# A nanobody against a clostridial Dabb family protein

The nanobody covers a mostly helical surface of its target, a Dabb family protein from Clostridia, along with neighbouring loop residues and a little of a strand. Small nonpolar side chains fill the middle of this patch, and arginines flank it.

Target sequence: MVKHIILWKLKEEYNTDEVKNGIKEGLEGLMGNIPGLLEISVQTEKLESSTADVMLYSVFEDEAALRGYAVHPSHVEVANSKVRPFTESRYCMDFSE

Starting nanobody: QVQLVESGGGLVQPGGSLRLSCAASGFTGSILGMSWVRQAPGEGFEWVSSILEDGIILDGDSAKGRFTTSRDDAKNTLYLQMSNLQPEDTGVYYCATATLIGRYYVLLSWGQGTQVTVSS

Predicted starting complex, target first:
Amino acid sequence: MVKHIILWKLKEEYNTDEVKNGIKEGLEGLMGNIPGLLEISVQTEKLESSTADVMLYSVFEDEAALRGYAVHPSHVEVANSKVRPFTESRYCMDFSE
Amino acid sequence: QVQLVESGGGLVQPGGSLRLSCAASGFTGSILGMSWVRQAPGEGFEWVSSILEDGIILDGDSAKGRFTTSRDDAKNTLYLQMSNLQPEDTGVYYCATATLIGRYYVLLSWGQGTQVTVSS
């Protein structure tokens, strides 16, 4: 199994519940539509000690499924419309179990 | 600018075959993969298949067993060989490319689509 973890910091003017909910609903809505996607969740609530604003947690069958997700038009459309316009920084960690 | 031109659509009887082509040009950045996507009348978009830069093919449920995706790297052309077509396969078939720009921005480019009509 491969895990795909992203931490985002949102642009100050877009750090709103509307934007966070859009990211959550858009990305979690990919479940069942992406081959080999086993789990996907977006954490938008955070403790005061957090330095990031939004976290993606996702699990794929293998690296090929993760690479397929990266090019999948449904995912790319969500990323470009719901995520990238509103994010200031992005840190990604992919690892296998 | 990436340009994508689909061709090969048309009217076919149920059980028939068609081969769709997508000629791609004008690439900037690294191509991560190419996809076929279709839209039936009055419906949303349905992903059909993708081919990754190293040739790995990922098929959607509609493609398994009936459609074959391939690529001619020398011509930058994506193909979809469709067989045993049924009326529910009717729709506009689009080619899309995912191109990596910089470190992690993915640009999605679309063609104009080619119409496939399956009817008796």

All structures here are computed, and the effect of each swap is inferred from how a model rates the predicted interface, with nothing measured. Numbering runs sequentially along each chain and follows no antibody scheme.

At the start, the nanobody's Leu32, Leu52 and Ala98 surround target Val71, while its Ser35, Val37, Trp47, Leu108 and Trp110 gather around target Pro73. Its Glu53 and Asp54 form salt bridges with target Arg67, and CDR3 extends to target Val76, Asn80, Arg84 and Arg90. Each variant makes one swap in the nanobody and is compared with the working design, the best up to that point.

## Leu108Val

Leu108Val, in CDR3, sharply decreases predicted affinity. Leucine rests against target Pro73 and Val76, but with valine the model cannot place the nanobody reliably. Valine is shorter and branches next to the backbone, so it may fail to reach this nonpolar surface. Leu108 stays.

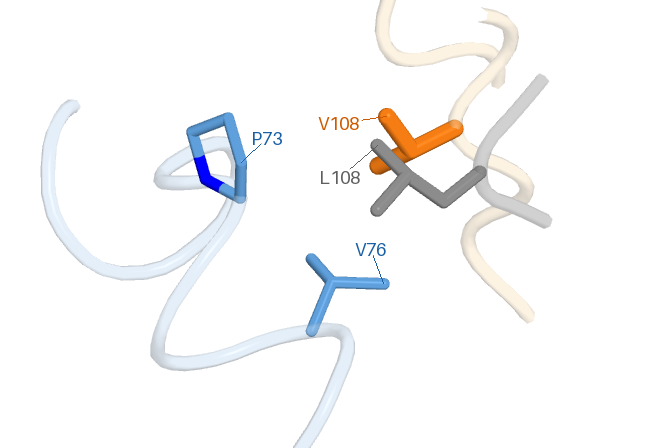
Leu108Val beside target Pro73 and Val76, with the old side chain in gray, the new one in orange and target residues in blue. These views use one predicted model apiece and draw its polar contacts as dashes; the discussion ignores those that don't recur across predictions.

## Leu58Phe

With Leu58Phe, in CDR2, predicted affinity increases greatly. Leucine meets only target Gly68, whereas phenylalanine also lies against target Pro35, Ala64 and Ala65. These residues have little side-chain bulk and probably offer a shallow surface that a flat ring covers well. This variant becomes the working design.

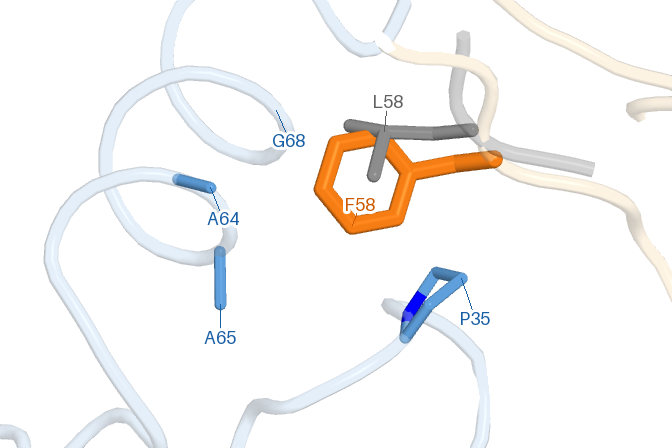
Leu58Phe with target Pro35, Ala64, Ala65 and Gly68.

## Ala98Asn

A large decrease in predicted affinity follows Ala98Asn in CDR3. Alanine sits against target Val71, and asparagine keeps that contact while adding a hydrogen bond to the valine's backbone. The bond apparently does not repay the cost of fitting a larger, polar group into a nonpolar spot. Ala98 is kept.

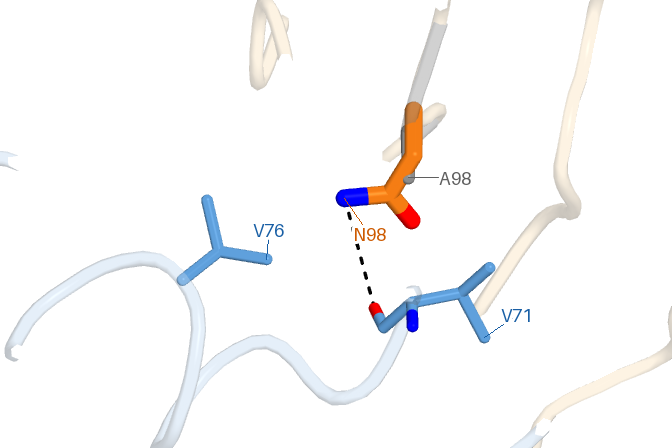
Ala98Asn with target Val71 and Val76.

## Leu32Tyr

Leu32Tyr, in CDR1, decreases predicted affinity by a wide margin. Leucine fits against target Val71, which tyrosine only grazes, and the nanobody's Leu52 loses its own contact with that valine. The rigid ring seems to disturb the cluster around Val71. The working design retains Leu32.

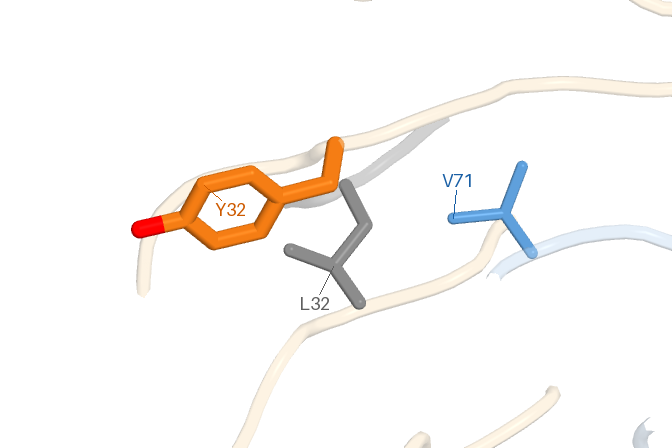
Leu32Tyr next to target Val71.

## Asp59Ile

Predicted affinity is essentially unchanged by Asp59Ile in CDR2. Aspartate just brushes target Pro35, and isoleucine makes no consistent contact with the target. Trading a charge for a nonpolar group probably matters little this far out on the rim. The swap is not adopted.

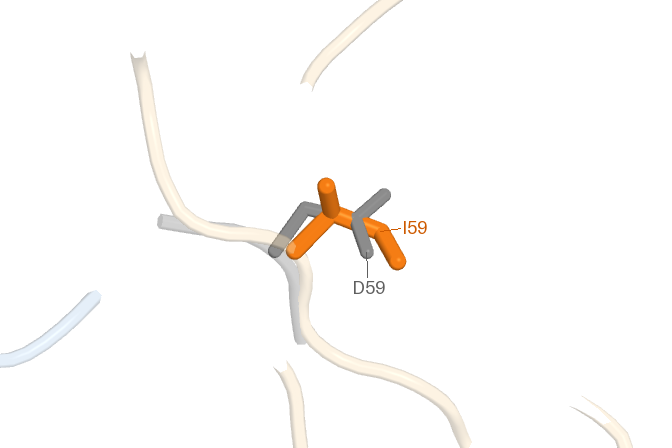
Asp59Ile, with no target residue near enough to be drawn.

## Gly33Ser

Gly33Ser, in CDR1, brings a steep decrease in predicted affinity. Glycine hardly reaches target Val71, while serine presses against it. The nanobody's Leu52 gains contact with target Gly68, but its Val37 and Trp110 leave target Pro73, and its Glu53 loses the salt bridge to target Arg67. Even a small side chain here appears to shift the whole nanobody, so Gly33 remains.

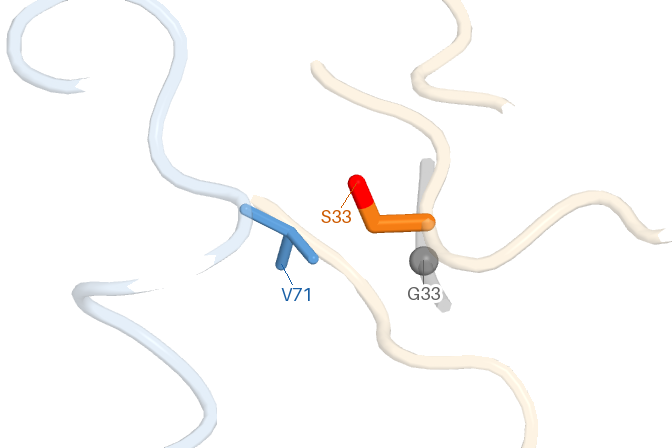
Gly33Ser next to target Val71.

## Leu108Glu

Predicted affinity decreases with Leu108Glu. Like leucine, glutamate reaches target Pro73 and Val76, but the nanobody's Trp110 comes away from Pro73. Glutamate's length may preserve some of the packing that valine cannot, although its charge is poorly suited to these nonpolar partners. Leucine is retained.

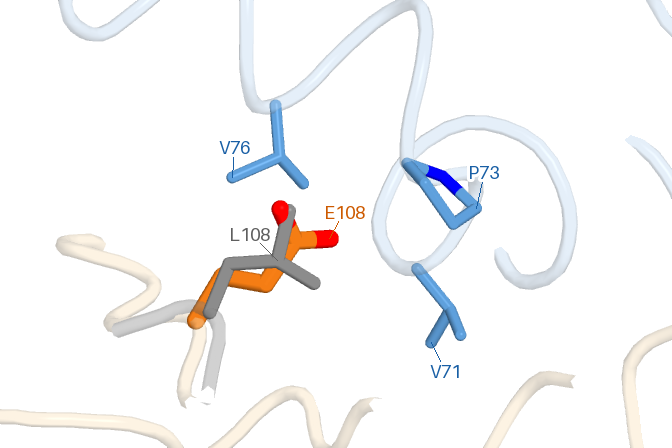
Leu108Glu with target Val71, Pro73 and Val76.

## Phe58Thr

Phe58Thr decreases predicted affinity heavily. The ring's contacts with target Pro35, Ala64, Ala65 and Gly68 disappear, and threonine makes no lasting ones in their place. The salt bridge from nanobody Glu53 to target Arg67 also goes. Across threonine, leucine and phenylalanine, the results suggest that this patch rewards broad nonpolar coverage. Phe58 stays.

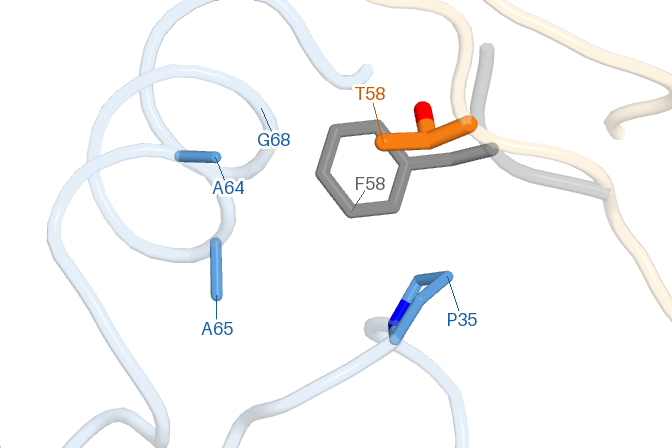
Phe58Thr with target Pro35, Ala64, Ala65 and Gly68.

## Val106Gly

For Val106Gly, in CDR3, predicted affinity decreases. The backbone hydrogen bond to target Asn80 survives, but valine's contact with target Val76 is gone. Nanobody Glu53 also parts from target Arg67, and nanobody Trp110 from target Pro73. The valine probably both covers nonpolar surface and steadies the loop, and it is kept.

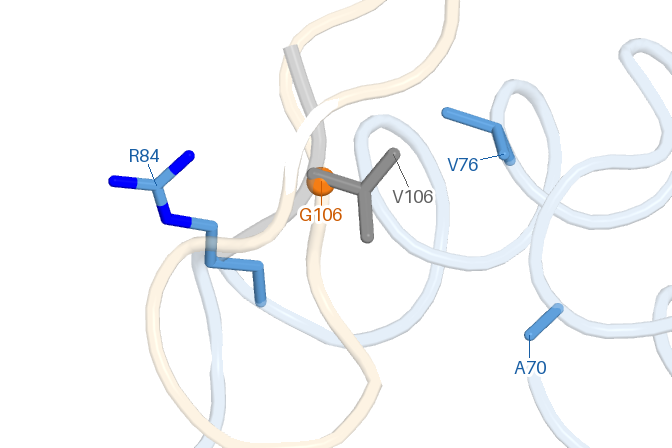
Val106Gly with target Ala70, Val76 and Arg84.

## Leu52Pro

Leu52Pro, in CDR2, causes a major decrease in predicted affinity. Leucine spans target Arg67 and Val71, whereas proline reaches only Val71, and neighbouring Glu53 on the nanobody loses its salt bridge to Arg67. Proline's shorter reach and constrained backbone may both contribute. The working design keeps Leu52.

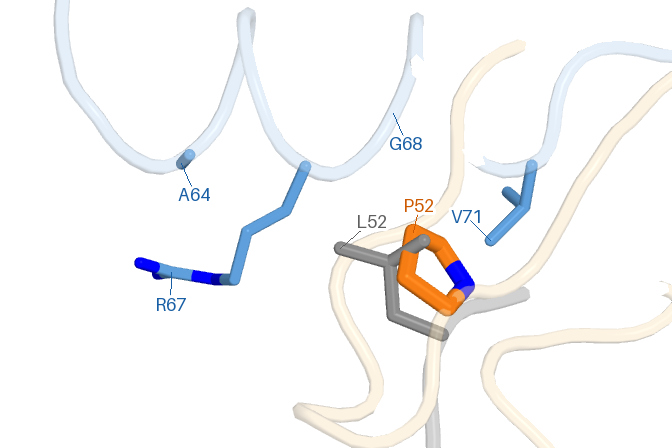
Leu52Pro with target Ala64, Arg67, Gly68 and Val71.

## Asp59Leu

Asp59Leu leaves predicted affinity about where it was. Both side chains merely skim target Pro35. As with isoleucine, a nonpolar group seems to find too little surface here to make a difference, and Asp59 remains.

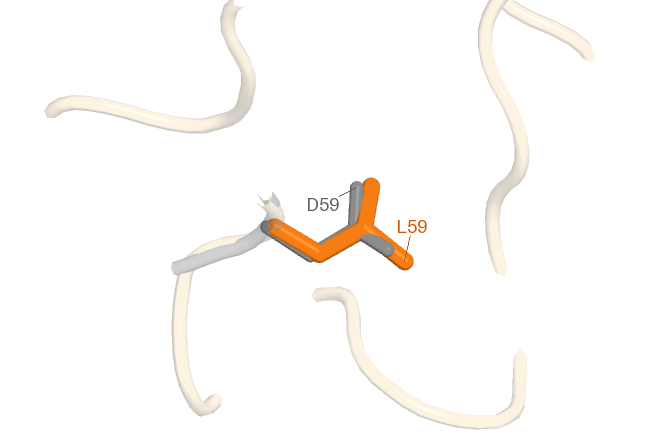
Asp59Leu, with no target residue close enough to appear.

## Gly33Ile

Predicted affinity decreases drastically with Gly33Ile. Glycine lies at the very edge of contact with target Val71, and with isoleucine no dependable binding arrangement emerges. Since both a small polar residue and a bulky nonpolar one do badly, the position probably lacks room for a side chain or needs glycine's backbone freedom. Glycine is kept.

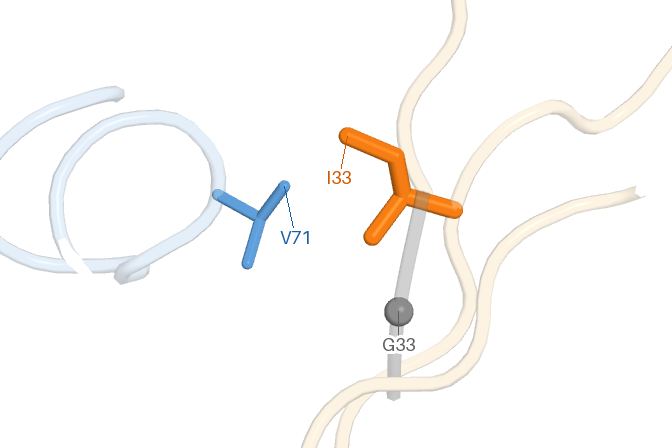
Gly33Ile next to target Val71.

## Leu108Trp

Leu108Trp produces a large decrease in predicted affinity. Tryptophan keeps leucine's contacts with target Pro73 and Val76, but nanobody Leu52 separates from target Val71 and nanobody Trp110 from Pro73. The large ring may prop the surfaces apart. Taken with valine and glutamate, this points to a site that favors leucine's size and shape, so Leu108 stays.

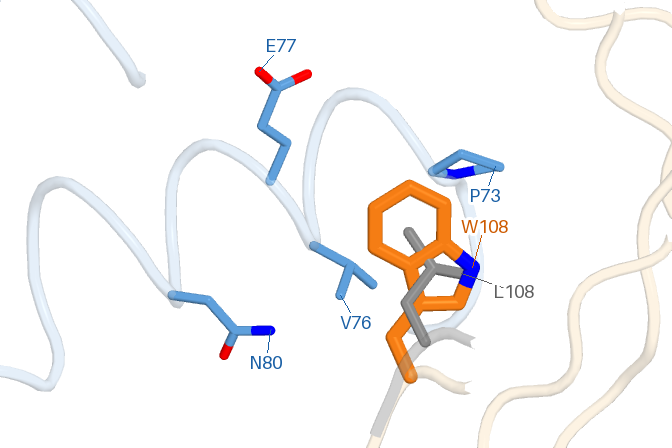
Leu108Trp with target Pro73, Val76, Glu77 and Asn80.

## Leu52Gln

With Leu52Gln, predicted affinity decreases severely. Leucine lies against target Arg67 and Val71, but the glutamine variant yields no trustworthy model of the complex, so its contacts are unknown. Alongside the proline result, this suggests a need for both reach and nonpolar character. Leu52 is retained.

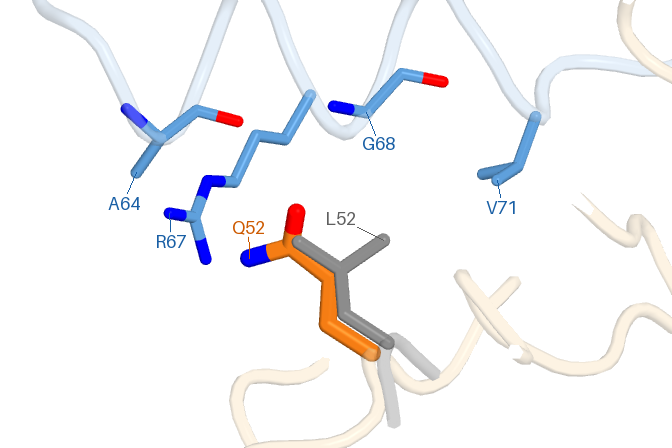
Leu52Gln with target Ala64, Arg67, Gly68 and Val71.

## Leu32Asn

Leu32Asn decreases predicted affinity. Asparagine makes only glancing contact with target Val71, where leucine sits firmly. Nanobody Leu52 exchanges Val71 for target Gly68, and nanobody Glu53 and Tyr105 lose their contacts with target Arg67 and Arg84, respectively. As with tyrosine, the cluster around Val71 seems to loosen without this leucine, which stays.

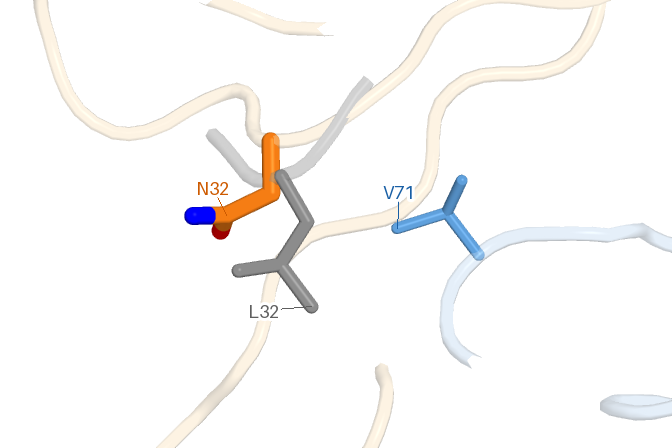
Leu32Asn next to target Val71.

## Leu107Asp

Predicted affinity increases with Leu107Asp in CDR3. Leucine has no regular partner on the target, while aspartate forms a salt bridge with target Arg84. The gain plausibly comes from replacing an unused nonpolar side chain with a negative charge near a positive one. Asp107 joins Phe58 in the working design.

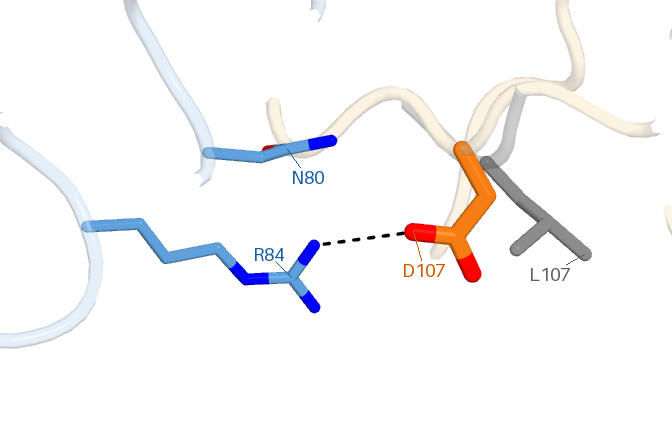
Leu107Asp with target Asn80 and Arg84.

## Asp107Glu

Asp107Glu makes no appreciable difference to predicted affinity. Aspartate's salt bridge to target Arg84 is lost, and the longer glutamate only brushes target Asn80. The contacts do not explain the tie. A nearby negative charge, or simply the removal of leucine, may matter more than the exact pairing. Asp107 is kept.

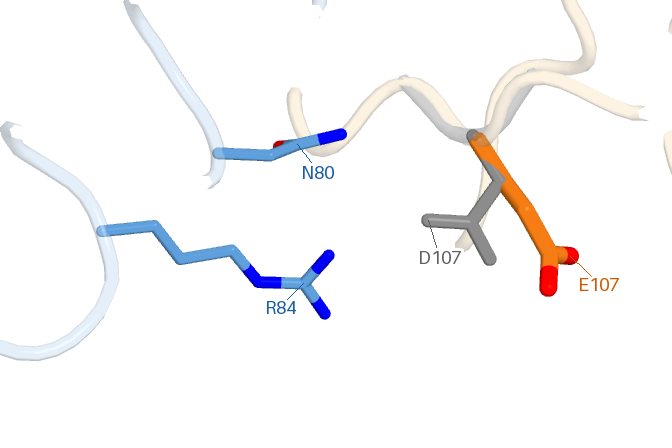
Asp107Glu with target Asn80 and Arg84.

## The resulting design

The best design overall carries Leu58Phe/Leu107Asp. Its predicted affinity is far higher than that of the starting nanobody, and its interface is modelled with confidence.

Final nanobody: QVQLVESGGGLVQPGGSLRLSCAASGFTGSILGMSWVRQAPGEGFEWVSSILEDGIIFDGDSAKGRFTTSRDDAKNTLYLQMSNLQPEDTGVYYCATATLIGRYYVDLSWGQGTQVTVSS

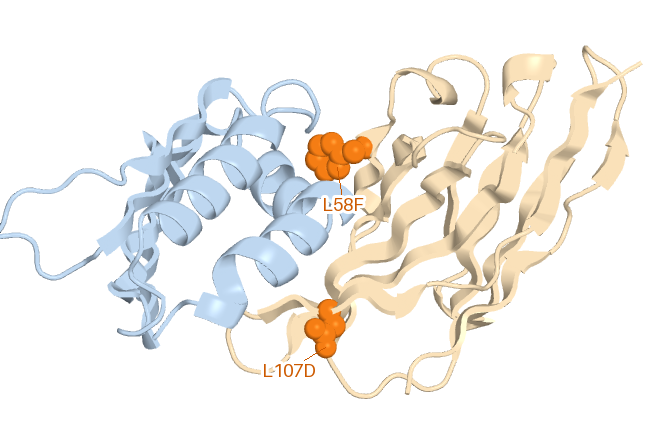
The whole final complex, with the target in pale blue, the nanobody in pale orange and the side chains that differ from the start as orange spheres.

## What the target wants from a binder

The predictions favor a closely fitted nonpolar core over target Val71, Pro73 and Val76. On the nanobody, that means leucine at 32, 52 and 108, alanine at 98, valine at 106 and glycine at 33. The nanobody's framework residues Val37, Trp47 and Trp110 also meet target Pro73, though no swap tests them directly.

Beside the core, the predictions favor an aromatic ring at nanobody position 58, covering target Pro35, Ala64, Ala65 and Gly68. They also favor an acidic residue at nanobody position 107, near target Arg84, where aspartate and glutamate do about equally well. The nanobody's Glu53 and Asp54 pair with target Arg67, but their individual worth is untested. Nanobody position 59 tolerates the nonpolar residues tried without gaining from them.

The changes to avoid, by these predictions, are polar or charged groups in the core, large rings in place of its leucines, shortened side chains at nanobody positions 52, 58, 106 and 108, and a side chain at its position 33. A new hydrogen bond or closer contact at one residue can still accompany lower predicted affinity, so each swap is best judged by the fit of the whole interface.